# Side-chain changes in a nanobody against a DUF4258 domain-containing protein

Target, a DUF4258 domain-containing protein from Hyphomicrobiales: MSNIIPMKAPQPKKLSRQEFKNHVLKLLETGQVKVTAHLRRDHPERAISFRQIEMCLEKGTVQTDPFLNAYGNWQGEIYRHMAGQELIVVAALEWEEQVIVITAFEP

Starting nanobody, numbered sequentially rather than by an antibody scheme: QVQLVESGGGLVRTGGSLRLSCAASGSIGSYNFMKWYRQAPGLQREWIATIPPDGSTHYASSVEGRFTGSRENEETVYLYLNNLEPEDTAVYYCEVRIVSTRASYWGQGTQVTVSS

Predicted structure:
């Protein structure tokens, strides 16, 4: 019965892998993704690009049950394989604000 | 300390099939990536398949369509090798990567030999 819907929903106490992925996709579509400066500097020789990270977030699959990290954000690991290249992106959700890419690595 | 054991290798003719197994010696938890590699004499080790925690399967283009991976449980995976060719002759290795620790463990390998 309520026609008044908050602009942002409260952060849930439980989050499935599919729900985590859906929120990542929503934020990715509007460009609300932050890759930390630490990650960009730490992997220049591996040539892990922002495009590879974005593709992993978009096309990859969540491999672990999401959990609330030390900062109170839902965190998960997303895996993608393409053309012989594998990538895990460790991502956290600042709830309905942005995806934070914590790290990325080849599994 | 985790030990991986591959098995199922052997000698087959061109067009034949084999099933390889990879099993961990103890519990390694549900969040692990089981990976298959092979190494032919004089060549670098080649990644051929990955079976993530969710049980999905991912392949190198060189084997896609002919090889099929599967996960039986947290500690055991298989690799079905079909339509084998002499170029598939190699020692086949499995590796497990543990998500939480990023630890890597390797098996000793199992020989696959494909005769013409």
């Amino acid at each position: 019965m309520s026609n008044i819907i908050p602009m942002k929903a409260p952060q849930p106490k439980k989050l499935s892998r599919q729900e985590f992925k859906n929120h990542v996709l929503k934020l990715l579509e509007t460009g609300q993704v932050k890759v930390t400066a630490h990650l960009r500097r730490d992997h220049p020789e591996r040539a892990i690009s922002f495009r590879q990270i974005e593709m992993c977030l978009e096309k990859g699959t969540v491999q672990t049950d999401p959990f609330l990290n030390a900062y109170g954000n839902w965190q998960g690991e997303i895996y993608r394989h393409m053309a012989g290249q594998e990538l895990i992106v460790v991502a956290a959700l600042e709830w309905e604000e942005q995806v934070i890419v914590i790290t990325a690595f080849e599994p | 300390q985790v030990q991986l054991v591959e098995s199922g290798g052997g000698l087959v003719r061109t067009g034949g099939s084999l099933r390889l197994s990879c099993a961990a010696s103890g519990s390694i938890g549900s969040y692990n990536f089981m990976k298959w590699y092979r190494q032919a004499p004089g060549l670098q080790r080649e990644w051929i398949a990955t079976i993530p925690p969710d049980g999905s399967t991912h392949y190198a283009s060189s084997v896609e369509g002919r090889f099929t991976g599967s996960r039986e449980n947290e500690e055991t995976v298989y690799l079905y090798l079909n339509n084998l060719e002499p170029e598939d002759t190699a020692v086949y290795y499995c590796e497990v990567r543990i998500v939480s620790t990023r630890a890597s463990y390797w098996g000793q390998g199992t020989q696959v030999t494909v005769s013409s």

All structures and outcomes here come from computation, and none has been measured by experiment.

## Alanine in place of Pro52

The variant with alanine in place of Pro52 shows a predicted loss of affinity against the starting design, which is the first incumbent. Pro52, in the binder's CDR2, packs against the target's Gln63 and Tyr79. Alanine offers less surface and leaves the backbone freer, and either could weaken the fit. The variant has no reliable modelled pose, so its own contacts are unknown, and the change is dropped.

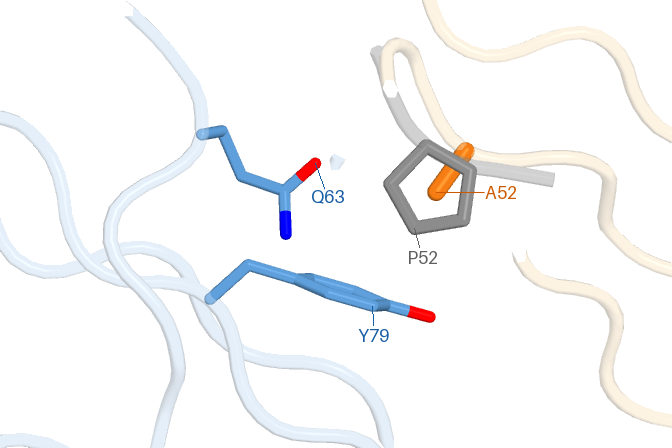
Alanine in place of Pro52 near target Gln63 and Tyr79, with the old side chain gray, the new one orange and the target's residues blue. Here and below, any dashes link polar atoms that lie close in one sampled model; some don't hold up in repeat predictions, and the text doesn't count them.

## Leucine in place of Phe33

The binder receives leucine in place of Phe33, and the predicted result is impaired binding. In the incumbent, this CDR1 ring lies against the target's Tyr79, Ile88 and Pro107. Leucine is also hydrophobic, but it may be too small and too branched to cover all three. No dependable pose is available to check this, and Phe33 stays.

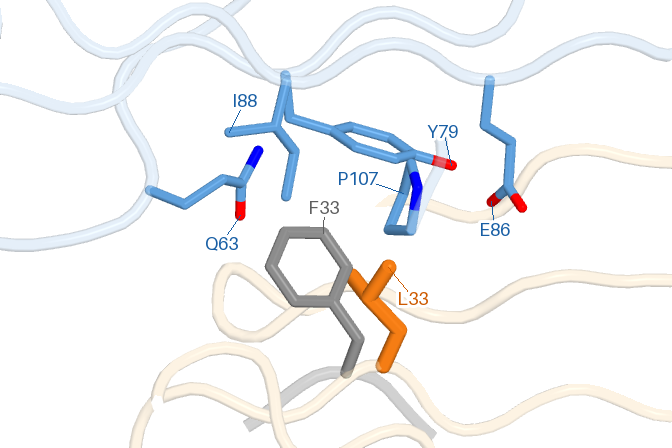
Leucine in place of Phe33, shown with target Tyr79, Ile88 and Pro107.

## Phenylalanine in place of Tyr31, serine in place of Arg97

The variant with phenylalanine in place of Tyr31 and serine in place of Arg97 is expected to bind far less strongly. Tyr31, in CDR1, rests on the target's Thr64 and hydrogen-bonds to both the side chain and the backbone of Asp65. Arg97, in CDR3, packs against target Pro107. Phenylalanine lacks the tyrosine hydroxyl, and serine lacks arginine's reach. The complex cannot be modelled with confidence and the two effects cannot be separated, so neither change is kept.

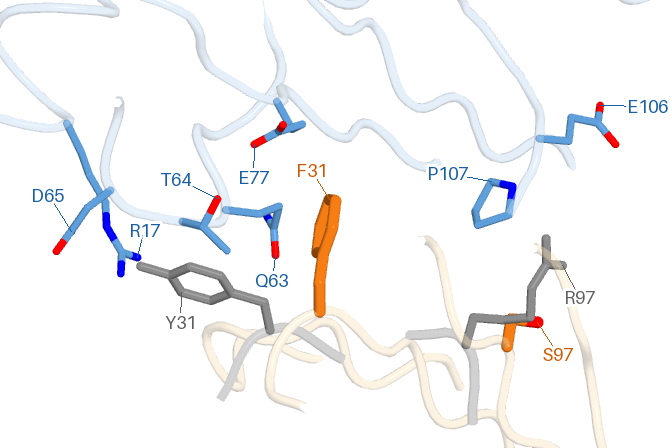
Phenylalanine in place of Tyr31 and serine in place of Arg97, with target Thr64, Asp65 and Pro107.

## Leucine in place of Tyr31, isoleucine in place of Phe33

With leucine in place of Tyr31 and isoleucine in place of Phe33, the binder is predicted to hold the target less tightly. Two aromatic CDR1 side chains become aliphatic, and the pose is uncertain. The result agrees with a preference for a ring at position 33, against the target's Tyr79, Ile88 and Pro107, although Leu31 could also contribute. The incumbent stands.

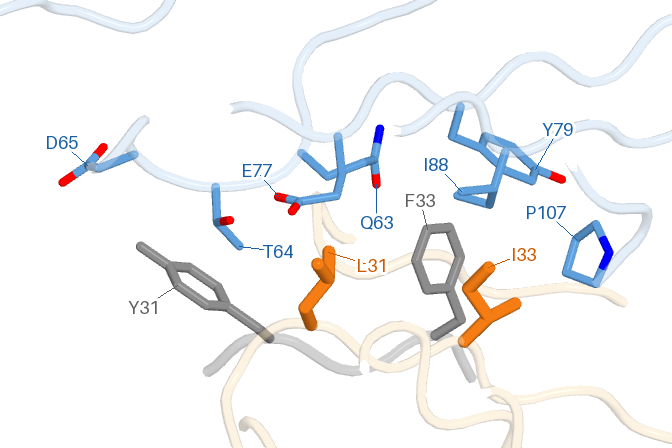
Leucine in place of Tyr31 and isoleucine in place of Phe33, with target Thr64, Asp65, Tyr79, Ile88 and Pro107.

## Serine in place of Tyr31, leucine in place of Pro52

Serine in place of Tyr31, together with leucine in place of Pro52, gives a large predicted loss of affinity. The first change shortens a side chain that touches the target's Thr64 and Asp65. The second puts a bulkier, more flexible one beside target Gln63 and Tyr79. No reliable pose emerges, and this variant alone cannot show which change is responsible. The pair is discarded.

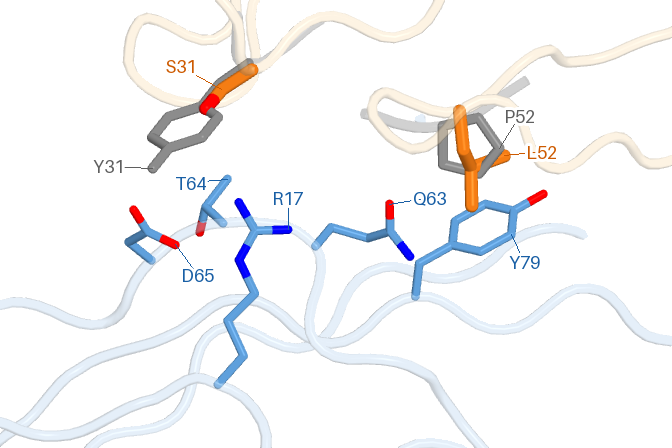
Serine in place of Tyr31 and leucine in place of Pro52, with target Gln63, Thr64, Asp65 and Tyr79.

## Methionine in place of Arg102

The change is methionine in place of Arg102, and computed binding is impaired. This CDR3 arginine packs against Phe105 on a target strand. Methionine keeps a long side chain but gives up the flat, charged guanidinium group, which can interact favorably with aromatic rings and donate hydrogen bonds. That loss may explain the result, though the variant's placement is unresolved. Arg102 is retained.

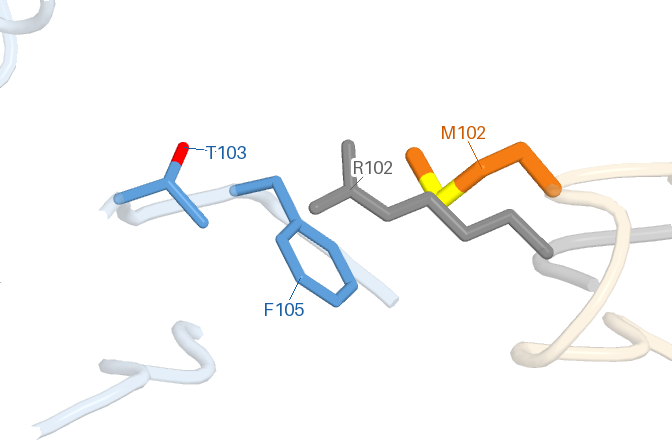
Methionine in place of Arg102, with target Thr103 and Phe105.

## Phenylalanine in place of Thr50, arginine in place of Asp54

A variant carrying phenylalanine in place of Thr50 and arginine in place of Asp54 is predicted to bind much less strongly. Both positions lie in CDR2. Thr50 packs on and hydrogen-bonds to the target's Glu86, while Asp54 hydrogen-bonds to Thr61 and Gln63 in a target loop. Phenylalanine has no hydroxyl to offer, and arginine replaces a short acid with a long base. Either could disrupt the interface, for which no trustworthy model is obtained. Both changes are rejected.

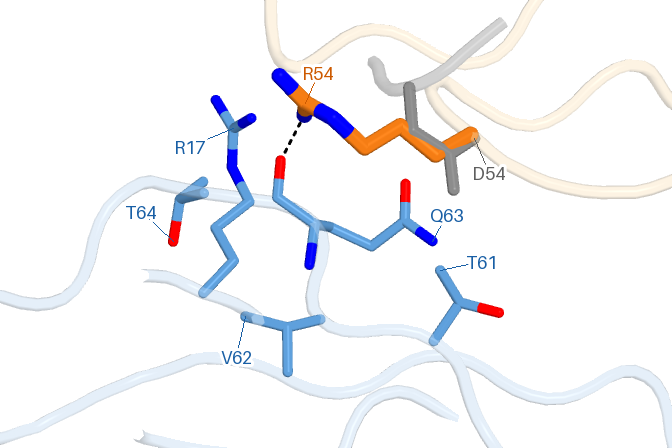
Arginine in place of Asp54, with target Arg17, Thr61 and Gln63.

## Asparagine in place of Thr50, glutamate in place of Pro53

Given asparagine in place of Thr50 and glutamate in place of Pro53, the binder is expected to bind far less tightly. Asparagine can donate a hydrogen bond, but its geometry may not suit the target's Glu86 as threonine's does. Glutamate brings charge and flexibility to the spot where Pro53 packs on target Gln63. With two changes and no settled pose, the cause remains open, and the incumbent is unchanged.

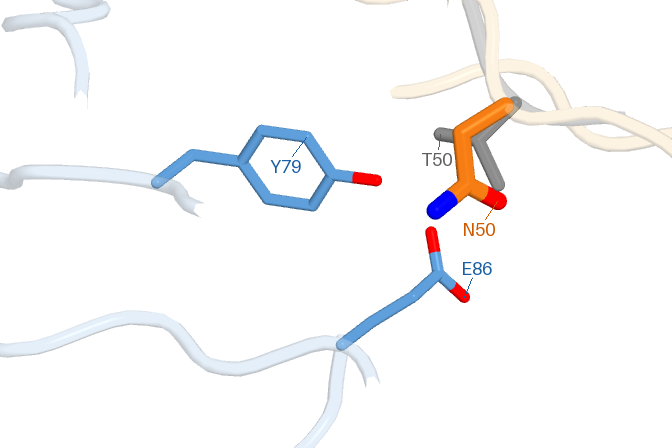
Asparagine in place of Thr50, laid onto the earlier design's pose, with target Tyr79 and Glu86.

## Leucine in place of Lys35, glycine in place of Pro52

The variant with leucine in place of Lys35 and glycine in place of Pro52 suffers a large loss of predicted affinity. Lys35, in CDR1, forms a salt bridge with the target's Glu86, packs on Pro107 and hydrogen-bonds to that proline's backbone. Leucine can make neither polar interaction, and glycine removes the ring that meets target Gln63 and Tyr79. The model gives no firm pose, and the loss belongs to the pair. Neither change goes forward.

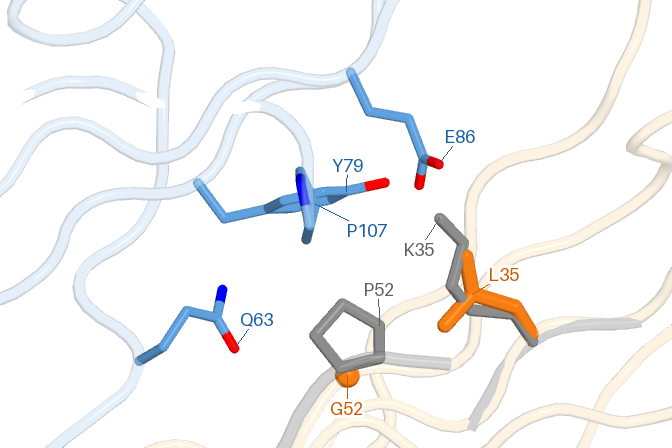
Leucine in place of Lys35 and glycine in place of Pro52, laid onto the earlier design's pose, with target Gln63, Tyr79, Glu86 and Pro107.

## Aspartate in place of Pro53

The binder takes aspartate in place of Pro53, and severe impairment is predicted. The variant cannot be placed reliably, but here the change stands alone. Pro53 may matter both for its packing on the target's Gln63 and for stiffening CDR2. A new acid directly beside the binder's Asp54 may also be unfavorable. The proline stays.

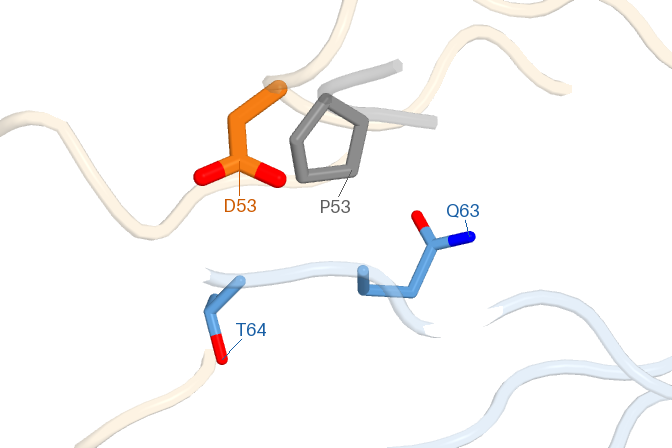
Aspartate in place of Pro53, with target Gln63 and Thr64.

## Glycine in place of Asp54

The variant with glycine in place of Asp54 is computed to bind far less strongly. Asp54 hydrogen-bonds to the target's Thr61 and Gln63 through its side chain, adds a backbone hydrogen bond to Gln63, and packs against it. Glycine could keep only the backbone bond, which suggests that the side chain helps anchor CDR2. No convincing pose is found, and Asp54 remains.

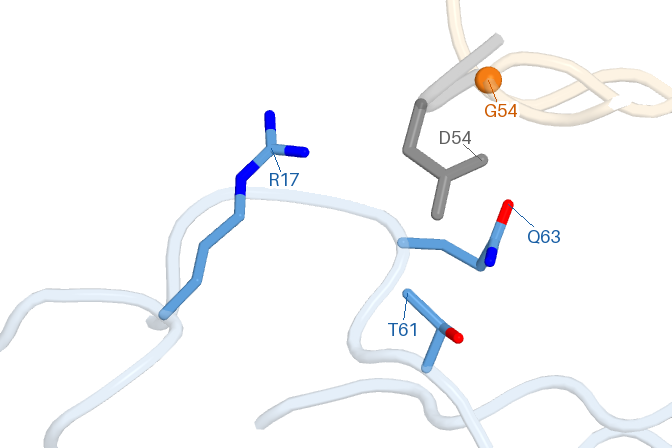
Glycine in place of Asp54, with target Arg17, Thr61 and Gln63.

## Glutamine in place of Phe33, serine in place of Tyr59

With glutamine in place of Phe33 and serine in place of Tyr59, the binder is predicted to bind much less tightly. Glutamine presents a polar amide to the largely nonpolar patch of target Tyr79, Ile88 and Pro107. Tyr59, in CDR2, only grazes the target's His81. Position 33 is therefore the likelier cause, but the pose is undetermined and Tyr59 could support the binder's own structure. Both original residues are kept.

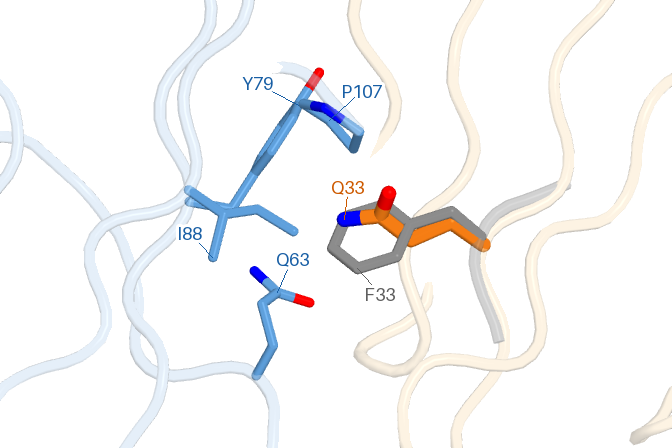
Glutamine in place of Phe33, laid onto the earlier design's pose, with target Tyr79, Ile88 and Pro107.

## Tryptophan in place of Thr50

Tryptophan in place of Thr50 brings a large predicted drop in affinity. It removes the small hydroxyl-bearing side chain that bonds to the target's Glu86 and introduces a double ring that may not fit. Crowding is only an inference, since the variant lacks a credible pose. The change is dropped.

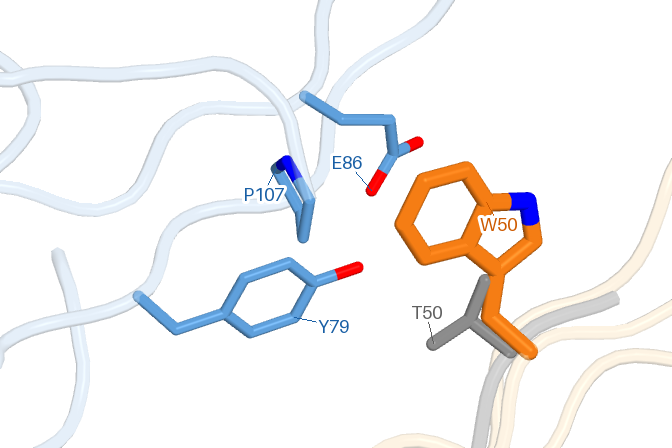
Tryptophan in place of Thr50, with target Tyr79, Glu86 and Pro107.

## Arginine in place of Ser30

The binder is given arginine in place of Ser30, and a large enhancement of binding is predicted. Ser30, in CDR1, makes no steady contact with the target, whereas Arg30 reaches Asp65 and forms a salt bridge. Elsewhere, the binder's Arg97 gains a hydrogen bond to the backbone of target Glu106. Arg30 also comes close to the like charge of Arg17 on a target helix, but the gains appear to outweigh any repulsion. This variant becomes the incumbent.

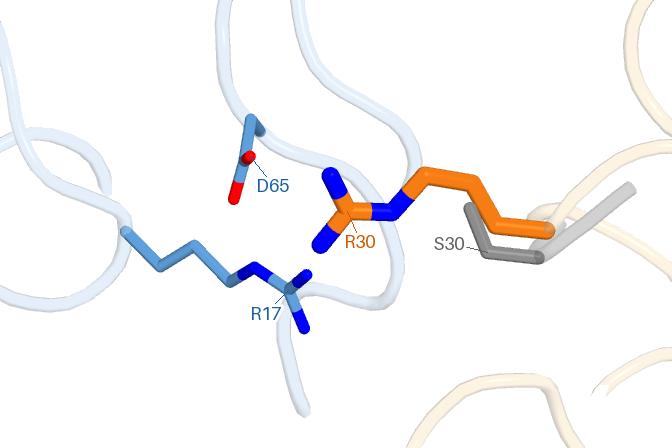
Arginine in place of Ser30, with target Arg17 and Asp65.

## Serine in place of Lys35, glutamate in place of Asp54

The variant with serine in place of Lys35 and glutamate in place of Asp54 is expected to bind far less strongly than the Arg30 incumbent. Serine cannot replace the lysine's salt bridge to target Glu86 and is probably too short to reach Pro107. Glutamate preserves the charge at position 54, but its extra methylene may misalign the hydrogen bonding to target Gln63. There is no dependable pose, and neither change is isolated. Both are discarded.

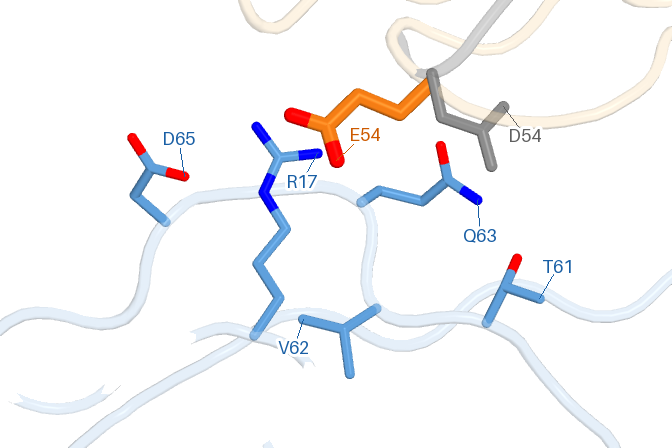
Glutamate in place of Asp54, laid onto the earlier design's pose, with target Arg17, Thr61 and Gln63.

## Alanine in place of Pro52, with Arg30 present

Following the introduction of alanine in place of Pro52, the binder is predicted to bind less tightly than the Arg30 incumbent. This time the new contacts can be examined. Pro52 packs on the target's Tyr79, while Ala52 loses that contact and only brushes Gln63. In CDR3, the binder's Val99 also stops packing on target Glu77. The proline thus seems to help seat the binder as a whole, and it is retained.

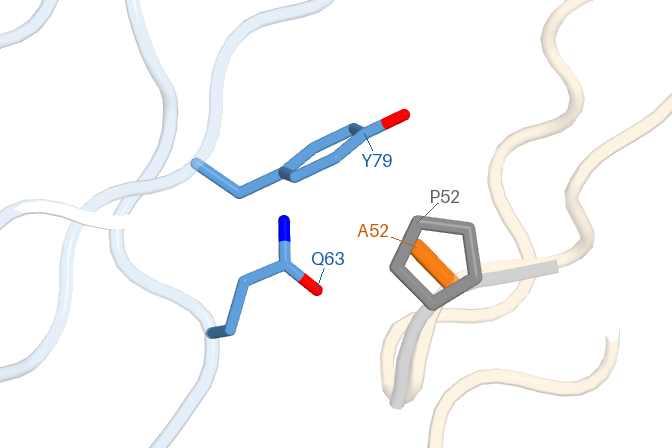
Alanine in place of Pro52, with target Gln63 and Tyr79.

## Serine in place of Arg30, serine in place of Tyr31

The variant with serine in place of both Arg30 and Tyr31 shows a predicted gain in affinity over the incumbent. Ser30 gives up the salt bridge to target Asp65, escapes the nearby charge of Arg17 and barely meets Thr64. Ser31 exchanges the tyrosine's contacts with Thr64 and Asp65 for a hydrogen bond to the target's Glu77.

In CDR3, Arg97 and Val99 now pack on target Phe105, and Arg102 hydrogen-bonds to Thr103. The binder's framework residue Trp47 loses its packing on target Glu86. One reading is that a less bulky CDR1 lets CDR3 settle closer to the target. Both changes are carried forward.

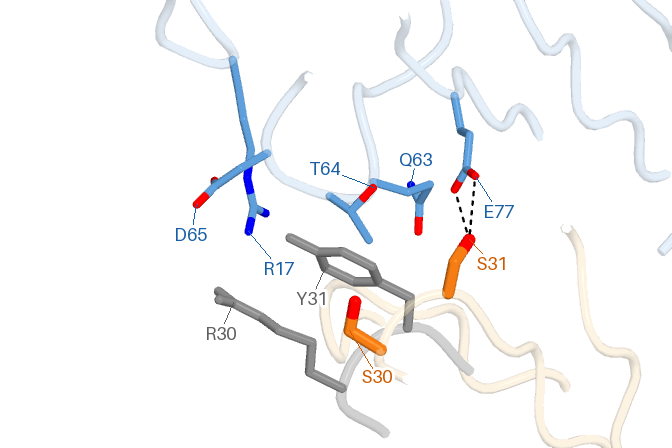
Serine in place of both Arg30 and Tyr31, with target Arg17, Thr64, Asp65 and Glu77.

## The resulting design

The best design by prediction is: QVQLVESGGGLVRTGGSLRLSCAASGSIGSSNFMKWYRQAPGLQREWIATIPPDGSTHYASSVEGRFTGSRENEETVYLYLNNLEPEDTAVYYCEVRIVSTRASYWGQGTQVTVSS

Because position 30 has returned to serine, this design differs from the start only by serine in place of Tyr31. Its interface is modelled with confidence, and its predicted binding is far better than that of the start, so this comparison isolates the benefit of Ser31. It also points to Leu52 as the source of the loss when those two changes came together.

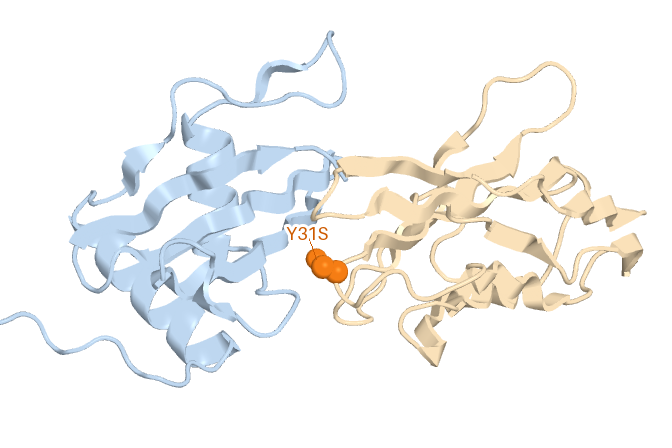
The whole final complex, with the target pale blue, the binder pale orange and the serine in place of Tyr31 as orange spheres.

## What this target wants from a binder

The predictions favor the aromatic ring of binder Phe33 against the target's Tyr79, Ile88 and Pro107. Beside it, positively charged Lys35 and small, hydroxyl-bearing Thr50 engage target Glu86, although Lys35 is changed only in pairs. In CDR2, they favor rigid prolines at 52 and 53, against target Tyr79 and Gln63 respectively, and a short acid at 54 to hydrogen-bond with Gln63.

At binder position 31, the predictions favor a small serine that bonds to target Glu77. Arginine at 30 helps while Tyr31 is present, but the two serines together do better. In CDR3, Arg97, Val99 and Arg102 gather around target Phe105, with the arginines also bonding to Thr103 and the backbone of Glu106. Trp47 and His58 pack on target His81, but these two and Val99 are never varied.

The changes to avoid, on these predictions, are nonaromatic residues at 33, bulky rings at 50, replacement of either CDR2 proline, and removal of the Asp54 side chain or the Arg102 guanidinium. Uncharged residues at 35 and serine at 97 are also suspect, though the evidence against them is less direct.